Interviewer: An arginine lies amid the strands of this site, with lysines and leucines around it. The target is a lipoate--protein ligase from Pseudomonadota.

Its sequence is: MPEILITEKPPGGKLFRVKLRLEGGRIARLRVEGDFFIHPEEALEAIEAVFLGGPATKRAVGEMLDSAVQSHPAQWFGITPDDLKAAIEKGIQEAGHGE

The 93-residue minibinder starts as: GYEFDINEYGAEKVLELVKKIADKTNPLMIEVPYKKGSDDYYIYLSSIADNPKTDPPEFFVNIIKNGKMTEYPFDDKQDAFNKFKDFIRSIAQ

The two are predicted to dock like this:
């Protein structure tokens, strides 16, 4: 119900934020914003969309992100797919308790 | 985004430049590096909006000192800029 905001700055990278909403153990919304650039922009939109309705687990997030990155080749400047994965996982952990 | 290093410009020149940009620009992403002795700082003034056409932006000041981040949210750009300015002045003196 409430949105979870994770802000990260990877070493050598740029500041970015993940806004995450979970409903019933599934990802209801995910947005990624920050001082990074992904080209083409459609790749970011597709990556954000891949999570919708998916299980809010570290394993599922890894699989969905890897699949989206493979399906939408893009240039990443300032952050990496691994940086994004880690931020999403942190948000899931904060929402779901320390498991 | 914009980057202004305090070691290159000095704190007051950085604040002058950031204010001009903040007055003219939405969305914001401003990064200010500063190495003070053994301390490494990165100070950010930024904004985010879910829908830039319909939603007002949220503003943030992020302070990273030696890799440790503190984040201050604001509803108002001027309040965010004032926090940003006050912190920079506090470490540059």
């Amino acid at each position: 119900m409430p949105e979870i905001l994770i802000t990260e700055k990877p070493p050598g990278g740029k500041l970015f934020r993940v806004k995450l909403r979970l409903e019933g153990g599934r990802i209801a919304r995910l947005r990624v914003e920050g001082d990074f650039f992904i080209h083409p922009e459609e790749a970011l939109e597709a990556i954000e969309a891949v999570f919708l309705g998916g299980p809010a687990t570290k394993r599922a997030v890894g699989e969905m992100l890897d699949s989206a990155v493979q399906s939408h080749p893009a240039q990443w400047f300032g952050i990496t797919p691994d940086d994004l994965k880690a931020a999403i996982e942190k948000g899931i952990q904060e929402a779901g308790h320390g498991e | 985004g914009y980057e202004f290093d305090i070691n290159e410009y000095g704190a007051e020149k950085v604040l002058e430049l950031v204010k001009k940009i903040a007055d003219k620009t939405n969305p914001l992403m401003i990064e200010v590096p500063y190495k003070k002795g053994s301390d490494d700082y990165y100070i950010y003034l930024s904004s985010i909006a879910d829908n830039p056409k319909t939603d007002p932006p949220e503003f943030f000041v992020n302070i990273i000192k030696n890799g440790k981040m503190t984040e201050y949210p604001f509803d108002d750009k001027q309040d965010a800029f004032n926090k940003f300015k006050d912190f920079i002045r506090s470490i540059a003196q």

What kind of evidence do we have?

Designer: The target–binder complexes are computer models, and every outcome is predicted from them rather than measured.

Interviewer: The first candidate puts phenylalanine in place of Tyr42, which touches target Lys9, and tyrosine in place of Phe60, which touches target Leu5 and that arginine, Arg17. Would the binder lose grip?

Designer: No, its predicted grip stays about the same. Both rings keep their partners, so the hydroxyls seem to matter little. Binder Glu58 gains a salt bridge to target Lys19, but the parent sequence, our best so far, stands.

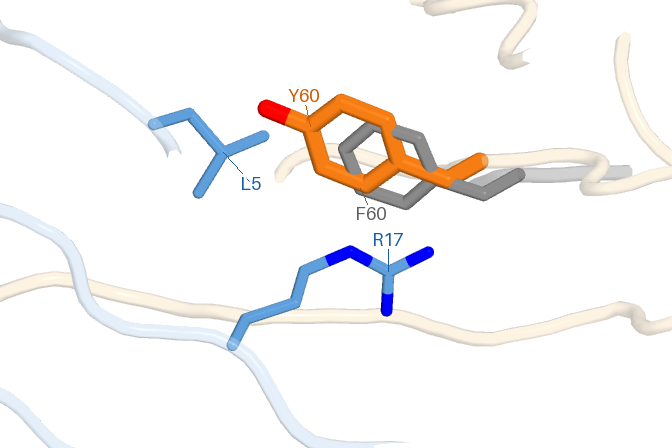
Tyrosine in place of Phe60 near target Leu5 and Arg17, with the old side chain gray, the new one orange and target residues blue. Each close-up shows one of several predicted models, with close polar atoms joined by dashes; the text goes by what most predictions agree on, which may be fewer bonds.

Interviewer: How does aspartate in place of Tyr42, against target Lys9, change affinity?

Designer: It is predicted to raise it greatly, and this becomes the parent sequence. Asp42 forms a salt bridge with Lys9, which probably suits the lysine better than a neutral ring does. Elsewhere, binder Asn62 reaches target Leu15, and binder Asp50 loses a backbone hydrogen bond to target Arg31.

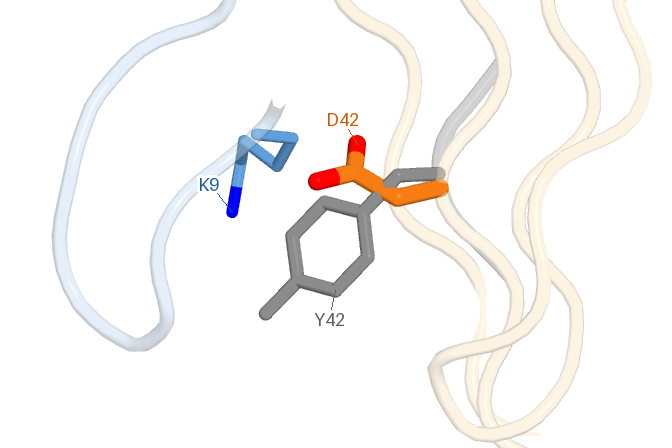
Aspartate in place of Tyr42, beside target Lys9.

Interviewer: Binder Ser46 hydrogen-bonds to target Arg17. Does tryptophan in its place weaken or strengthen the association?

Designer: It weakens it in the model. The ring lies against target Thr7, Leu15 and Arg17, but the hydrogen bond goes, and binder Met29, Phe60 and Asn62 lose contacts with the target's leucines. The bulk may crowd them away.

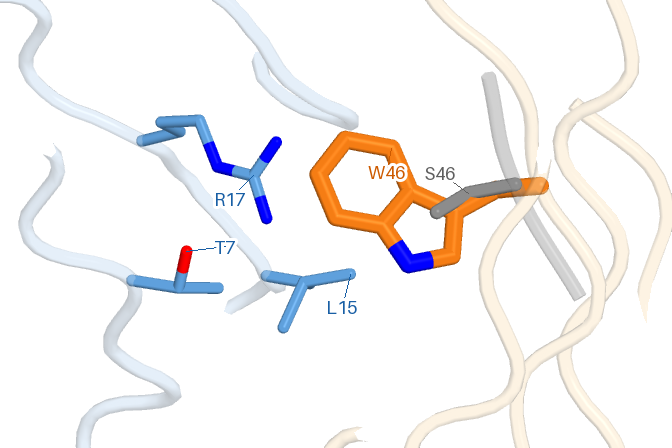
Tryptophan in place of Ser46, with target Thr7, Leu15 and Arg17.

Interviewer: Take phenylalanine in place of that same Ser46, plus aspartate in place of Glu71, which hydrogen-bonds to target Thr7 and pairs with Arg17. What is the expected effect?

Designer: Binding is expected to diminish sharply. No reliable bound arrangement emerges, so there are no contacts to read. Disturbing the arginine's partners may be the cause, but neither change can be blamed alone.

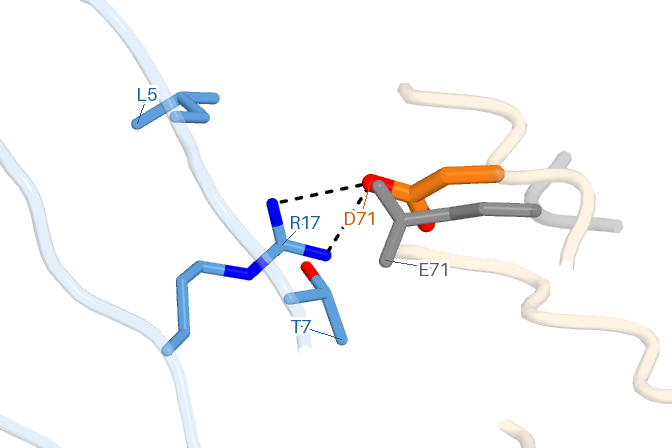
Aspartate in place of Glu71, with target Leu5, Thr7 and Arg17.

Interviewer: Next is leucine in place of Asp50, a loop residue salt-bridged to target Lys19 and Arg29, with leucine in place of Phe60, on target Leu5 and Arg17. Would the grip loosen?

Designer: No, the modelled grip is about the same, and neither change is kept. Leu50 rests on target Glu3, Lys19, Leu20, Arg21, Arg29 and Leu30. However, Leu60 misses Leu5, and the salt bridges from binder positions 42 and 50 disappear. Gains and losses may cancel.

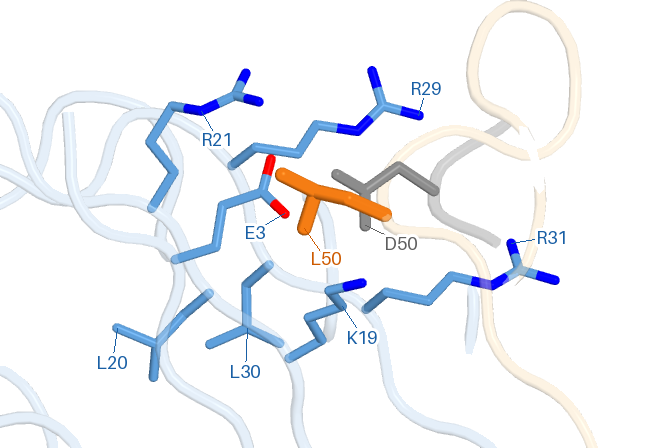
Leucine in place of Asp50, with the old binder overlaid on the new pose, near target Glu3, Lys19, Arg21 and Arg29.

Interviewer: Binder Met69, on the fifth strand, touches target Thr7 and Glu8. How does aspartate in its place change affinity?

Designer: It probably lowers it, going by the prediction. Asp69 only grazes Thr7. It likely lacks methionine's reach, and its charge may be unwelcome near Glu8.

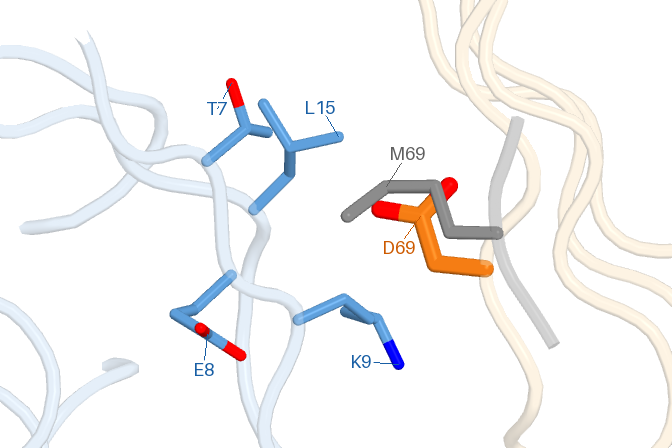
Aspartate in place of Met69, with target Thr7, Glu8, Lys9 and Leu15.

Interviewer: Does methionine in place of Phe60, on target Leu5 and Arg17, weaken or strengthen the association?

Designer: It does neither appreciably in the model, so the parent sequence stays. Met60 keeps Arg17 and gives up Leu5, while binder Met69 picks up target Lys9. A ring appears dispensable at this fourth-strand position.

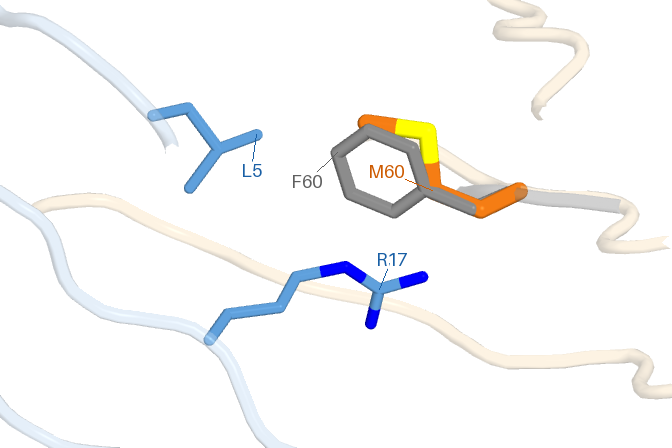
Methionine in place of Phe60, beside target Leu5 and Arg17.

Interviewer: What should we expect from tyrosine in place of Ile48, which touches target Lys19, together with glutamine in place of Asp50, which pairs with target Lys19 and Arg29?

Designer: Binding is expected to diminish. Tyr48 meets target Leu5, Lys19 and Glu33, while binder Phe60 loses Leu5. Gln50 merely leans on Lys19. Giving up salt bridges for so little packing could be the cost, though the two changes cannot be separated.

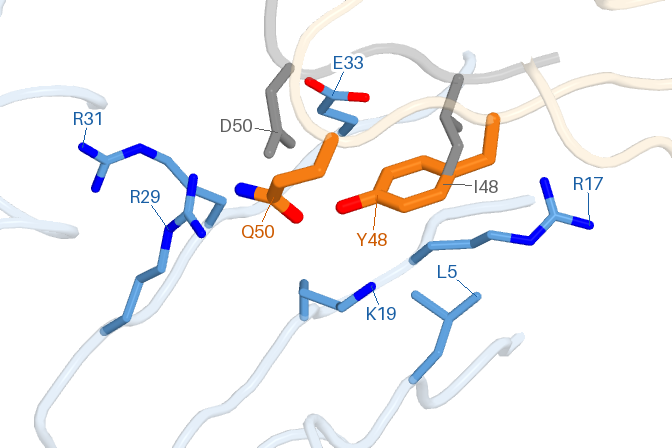
Tyrosine in place of Ile48 and glutamine in place of Asp50, near target Leu5, Lys19, Arg29 and Glu33.

Interviewer: With aspartate in place of Phe60, next to target Leu5 and Arg17, would the binder lose grip?

Designer: Yes, its predicted grip loosens. Asp60 forms a salt bridge with Arg17, but binder Glu71 loses its own, along with its packing against target Thr7. The new acid seems to displace an existing partner while sacrificing nonpolar contact.

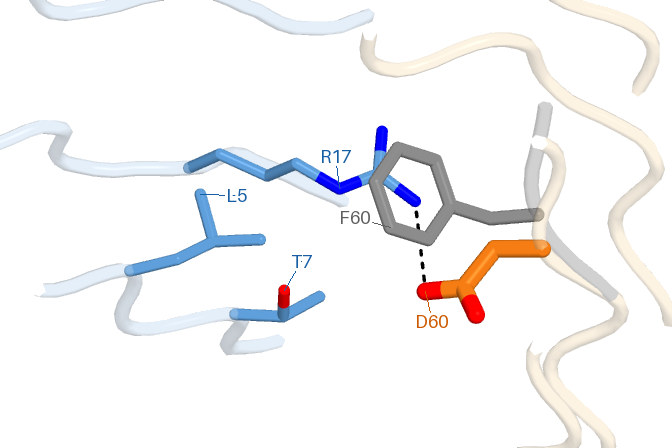
Aspartate in place of Phe60, with target Leu5, Thr7 and Arg17.

Interviewer: Another candidate has histidine in place of Tyr44, which touches target Lys9 and Leu15, and tryptophan in place of Asp50, the partner of target Lys19 and Arg29. How does affinity change?

Designer: Predicted affinity rises, and both changes enter the parent sequence. Trp50 hydrogen-bonds to target Glu3 and spreads across Lys19, Leu20, Arg21, Arg29, Leu30 and Arg31. His44 keeps only Leu15. Binder Glu31 and Glu58 gain salt bridges to target Lys9 and Lys19, respectively. The broad ring plausibly suits the long lysine and arginine side chains, but this candidate alone cannot assign credit.

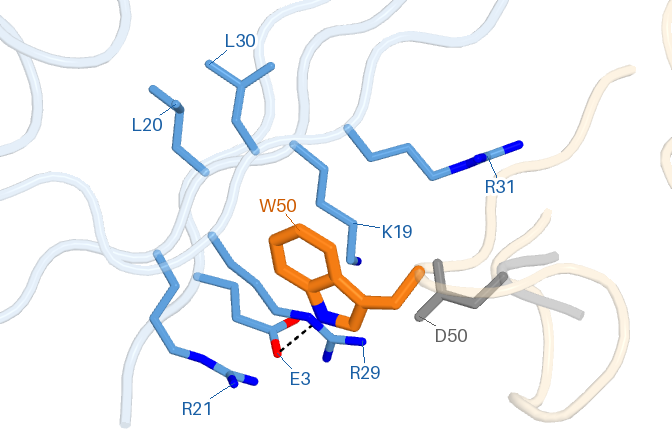
Tryptophan in place of Asp50, near target Glu3, Lys19, Arg21, Arg29 and Arg31.

Interviewer: Binder Thr25 sits in a loop with no lasting target contact. Does serine in its place weaken or strengthen the association?

Designer: Neither, as computed. Serine also makes no stable contact, which probably explains it, and the change is not kept.

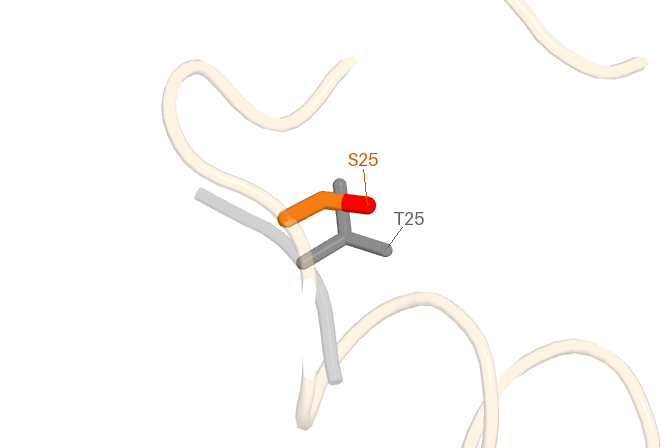
Serine in place of Thr25, with no target residue near enough to draw.

Interviewer: What is the expected effect of aspartate back in place of Trp50, which covers the target patch around Lys19 and Arg29?

Designer: It is expected to diminish binding. The salt bridges to those residues return, but the broad packing goes, and the acid sits near target Glu3. Since binder His44 remains, this isolates tryptophan's advantage, which likely comes from covering the patch.

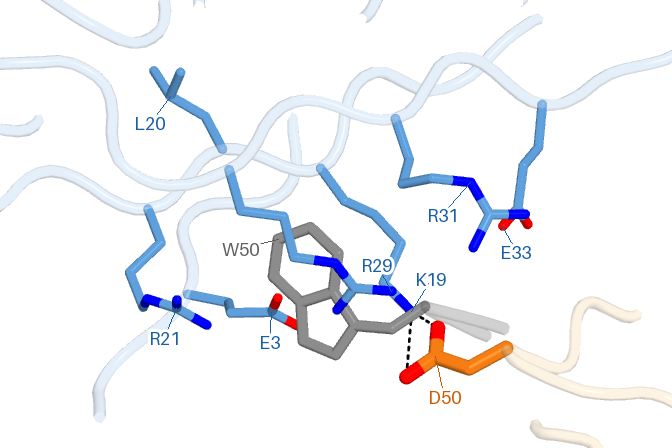
Aspartate in place of Trp50, near target Glu3, Lys19 and Arg29.

Interviewer: Would glutamine in place of His44, on target Leu15, cost the binder grip?

Designer: Yes, the modelled grip loosens. Gln44 still touches Leu15, but binder Glu31 and Asp42 both lose their salt bridges to target Lys9. A ring here may help keep those charges aligned.

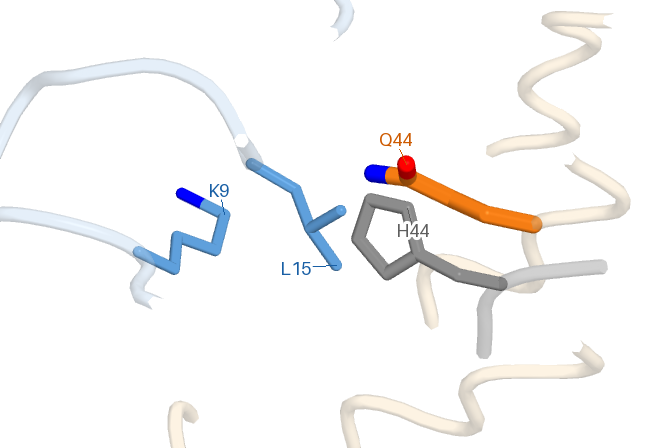
Glutamine in place of His44, beside target Lys9 and Leu15.

Interviewer: How does affinity respond to glutamate in place of Trp50, whose contacts include target Glu3, Arg29 and Arg31?

Designer: It is predicted to fall. Glu50 pairs with both arginines, yet the ring's packing vanishes, and binder Ile48 and Pro52 lose target Glu33 and Arg31, respectively. Again, charge seems a poor substitute for coverage here.

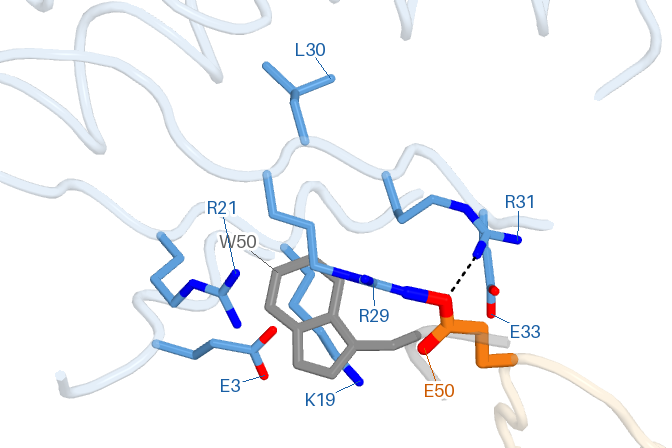
Glutamate in place of Trp50, near target Glu3, Arg29, Arg31 and Glu33.

Interviewer: Binder Asp55, in a loop, just brushes target Arg29. Does asparagine in its place weaken or strengthen the association?

Designer: The predicted association hardly moves, and the parent sequence stays. Asn55 is just as marginal, probably too peripheral for charge to matter.

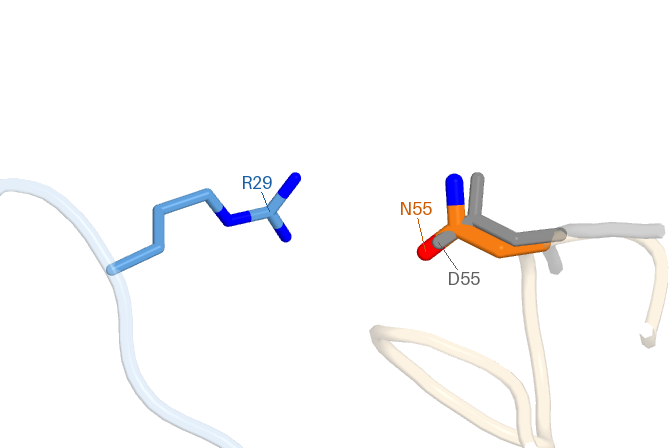
Asparagine in place of Asp55, with target Arg29.

Interviewer: Binder Ile48, on the third strand, now touches target Leu5, Arg17, Lys19 and Glu33. What is the expected effect of leucine in its place?

Designer: Binding is expected to diminish. Leu48 loses Leu5 and keeps the others. Moving the side chain's branch point may spoil the fit, though the contacts do not settle why.

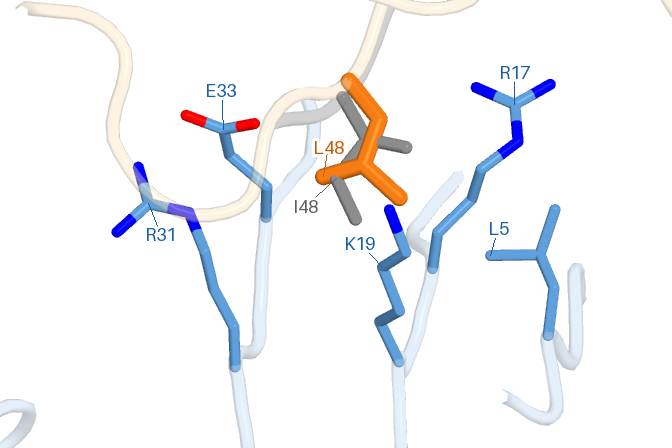
Leucine in place of Ile48, near target Leu5, Arg17, Lys19 and Glu33.

Interviewer: With phenylalanine in place of Ile48, among those same neighbours, would the binder lose grip?

Designer: No, its predicted grip tightens, and the change is kept. Phe48 also loses target Leu5, but adds Arg31. Binder Ala49 and Trp50 gain backbone hydrogen bonds to target Glu33 and Arg31, respectively, although Trp50 loses its hydrogen bond to target Glu3. The ring may seat the adjoining loop better against the target's strand.

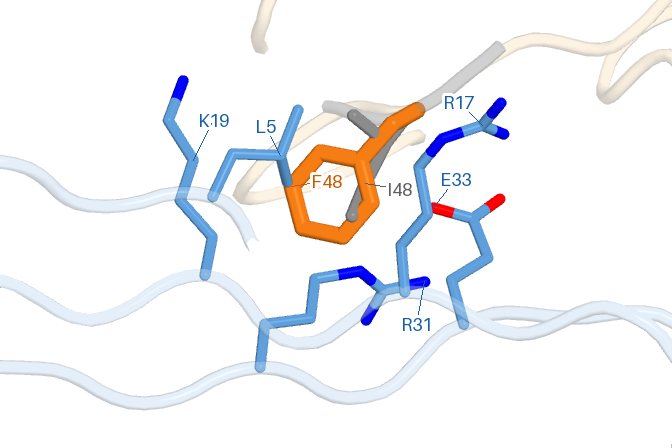
Phenylalanine in place of Ile48, near target Arg17, Lys19, Arg31 and Glu33.

Interviewer: Which design comes out best overall?

Designer: The one carrying Asp42, His44, Phe48 and Trp50. It is predicted to bind far better than the starting design, with a confidently modelled interface.

Its sequence is: GYEFDINEYGAEKVLELVKKIADKTNPLMIEVPYKKGSDDYDIHLSSFAWNPKTDPPEFFVNIIKNGKMTEYPFDDKQDAFNKFKDFIRSIAQ

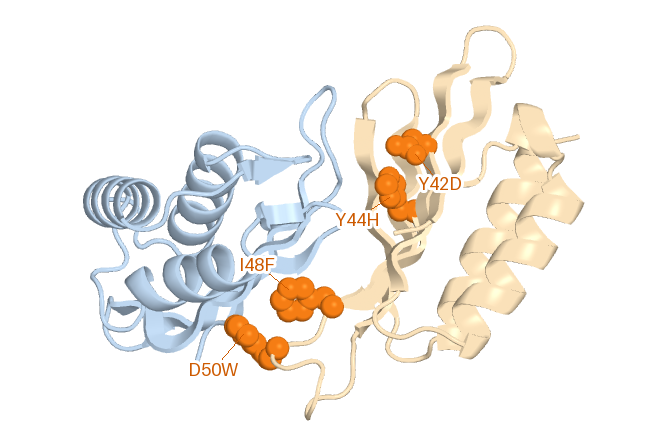
The whole final complex, with the target pale blue, the binder pale orange and side chains that differ from the start as orange spheres.

Interviewer: What does this target want from a binder?

Designer: The predictions favor an acid at binder position 42 facing target Lys9, phenylalanine at 48, and tryptophan at 50 across the target's Lys19, Arg29 and Arg31. At 44 they prefer histidine to glutamine, though histidine is never compared with tyrosine alone. Around target Arg17, they favor keeping the binder's small Ser46, its Glu71, and a sizeable, mostly nonpolar residue at 60, with Met69 reaching target Thr7.

They argue against bulky rings at 46, leucine at 48, acids at 50, and aspartate at 60 or 69. Although the site is rich in positive charge, an added acid can apparently cost more in packing than its salt bridge returns.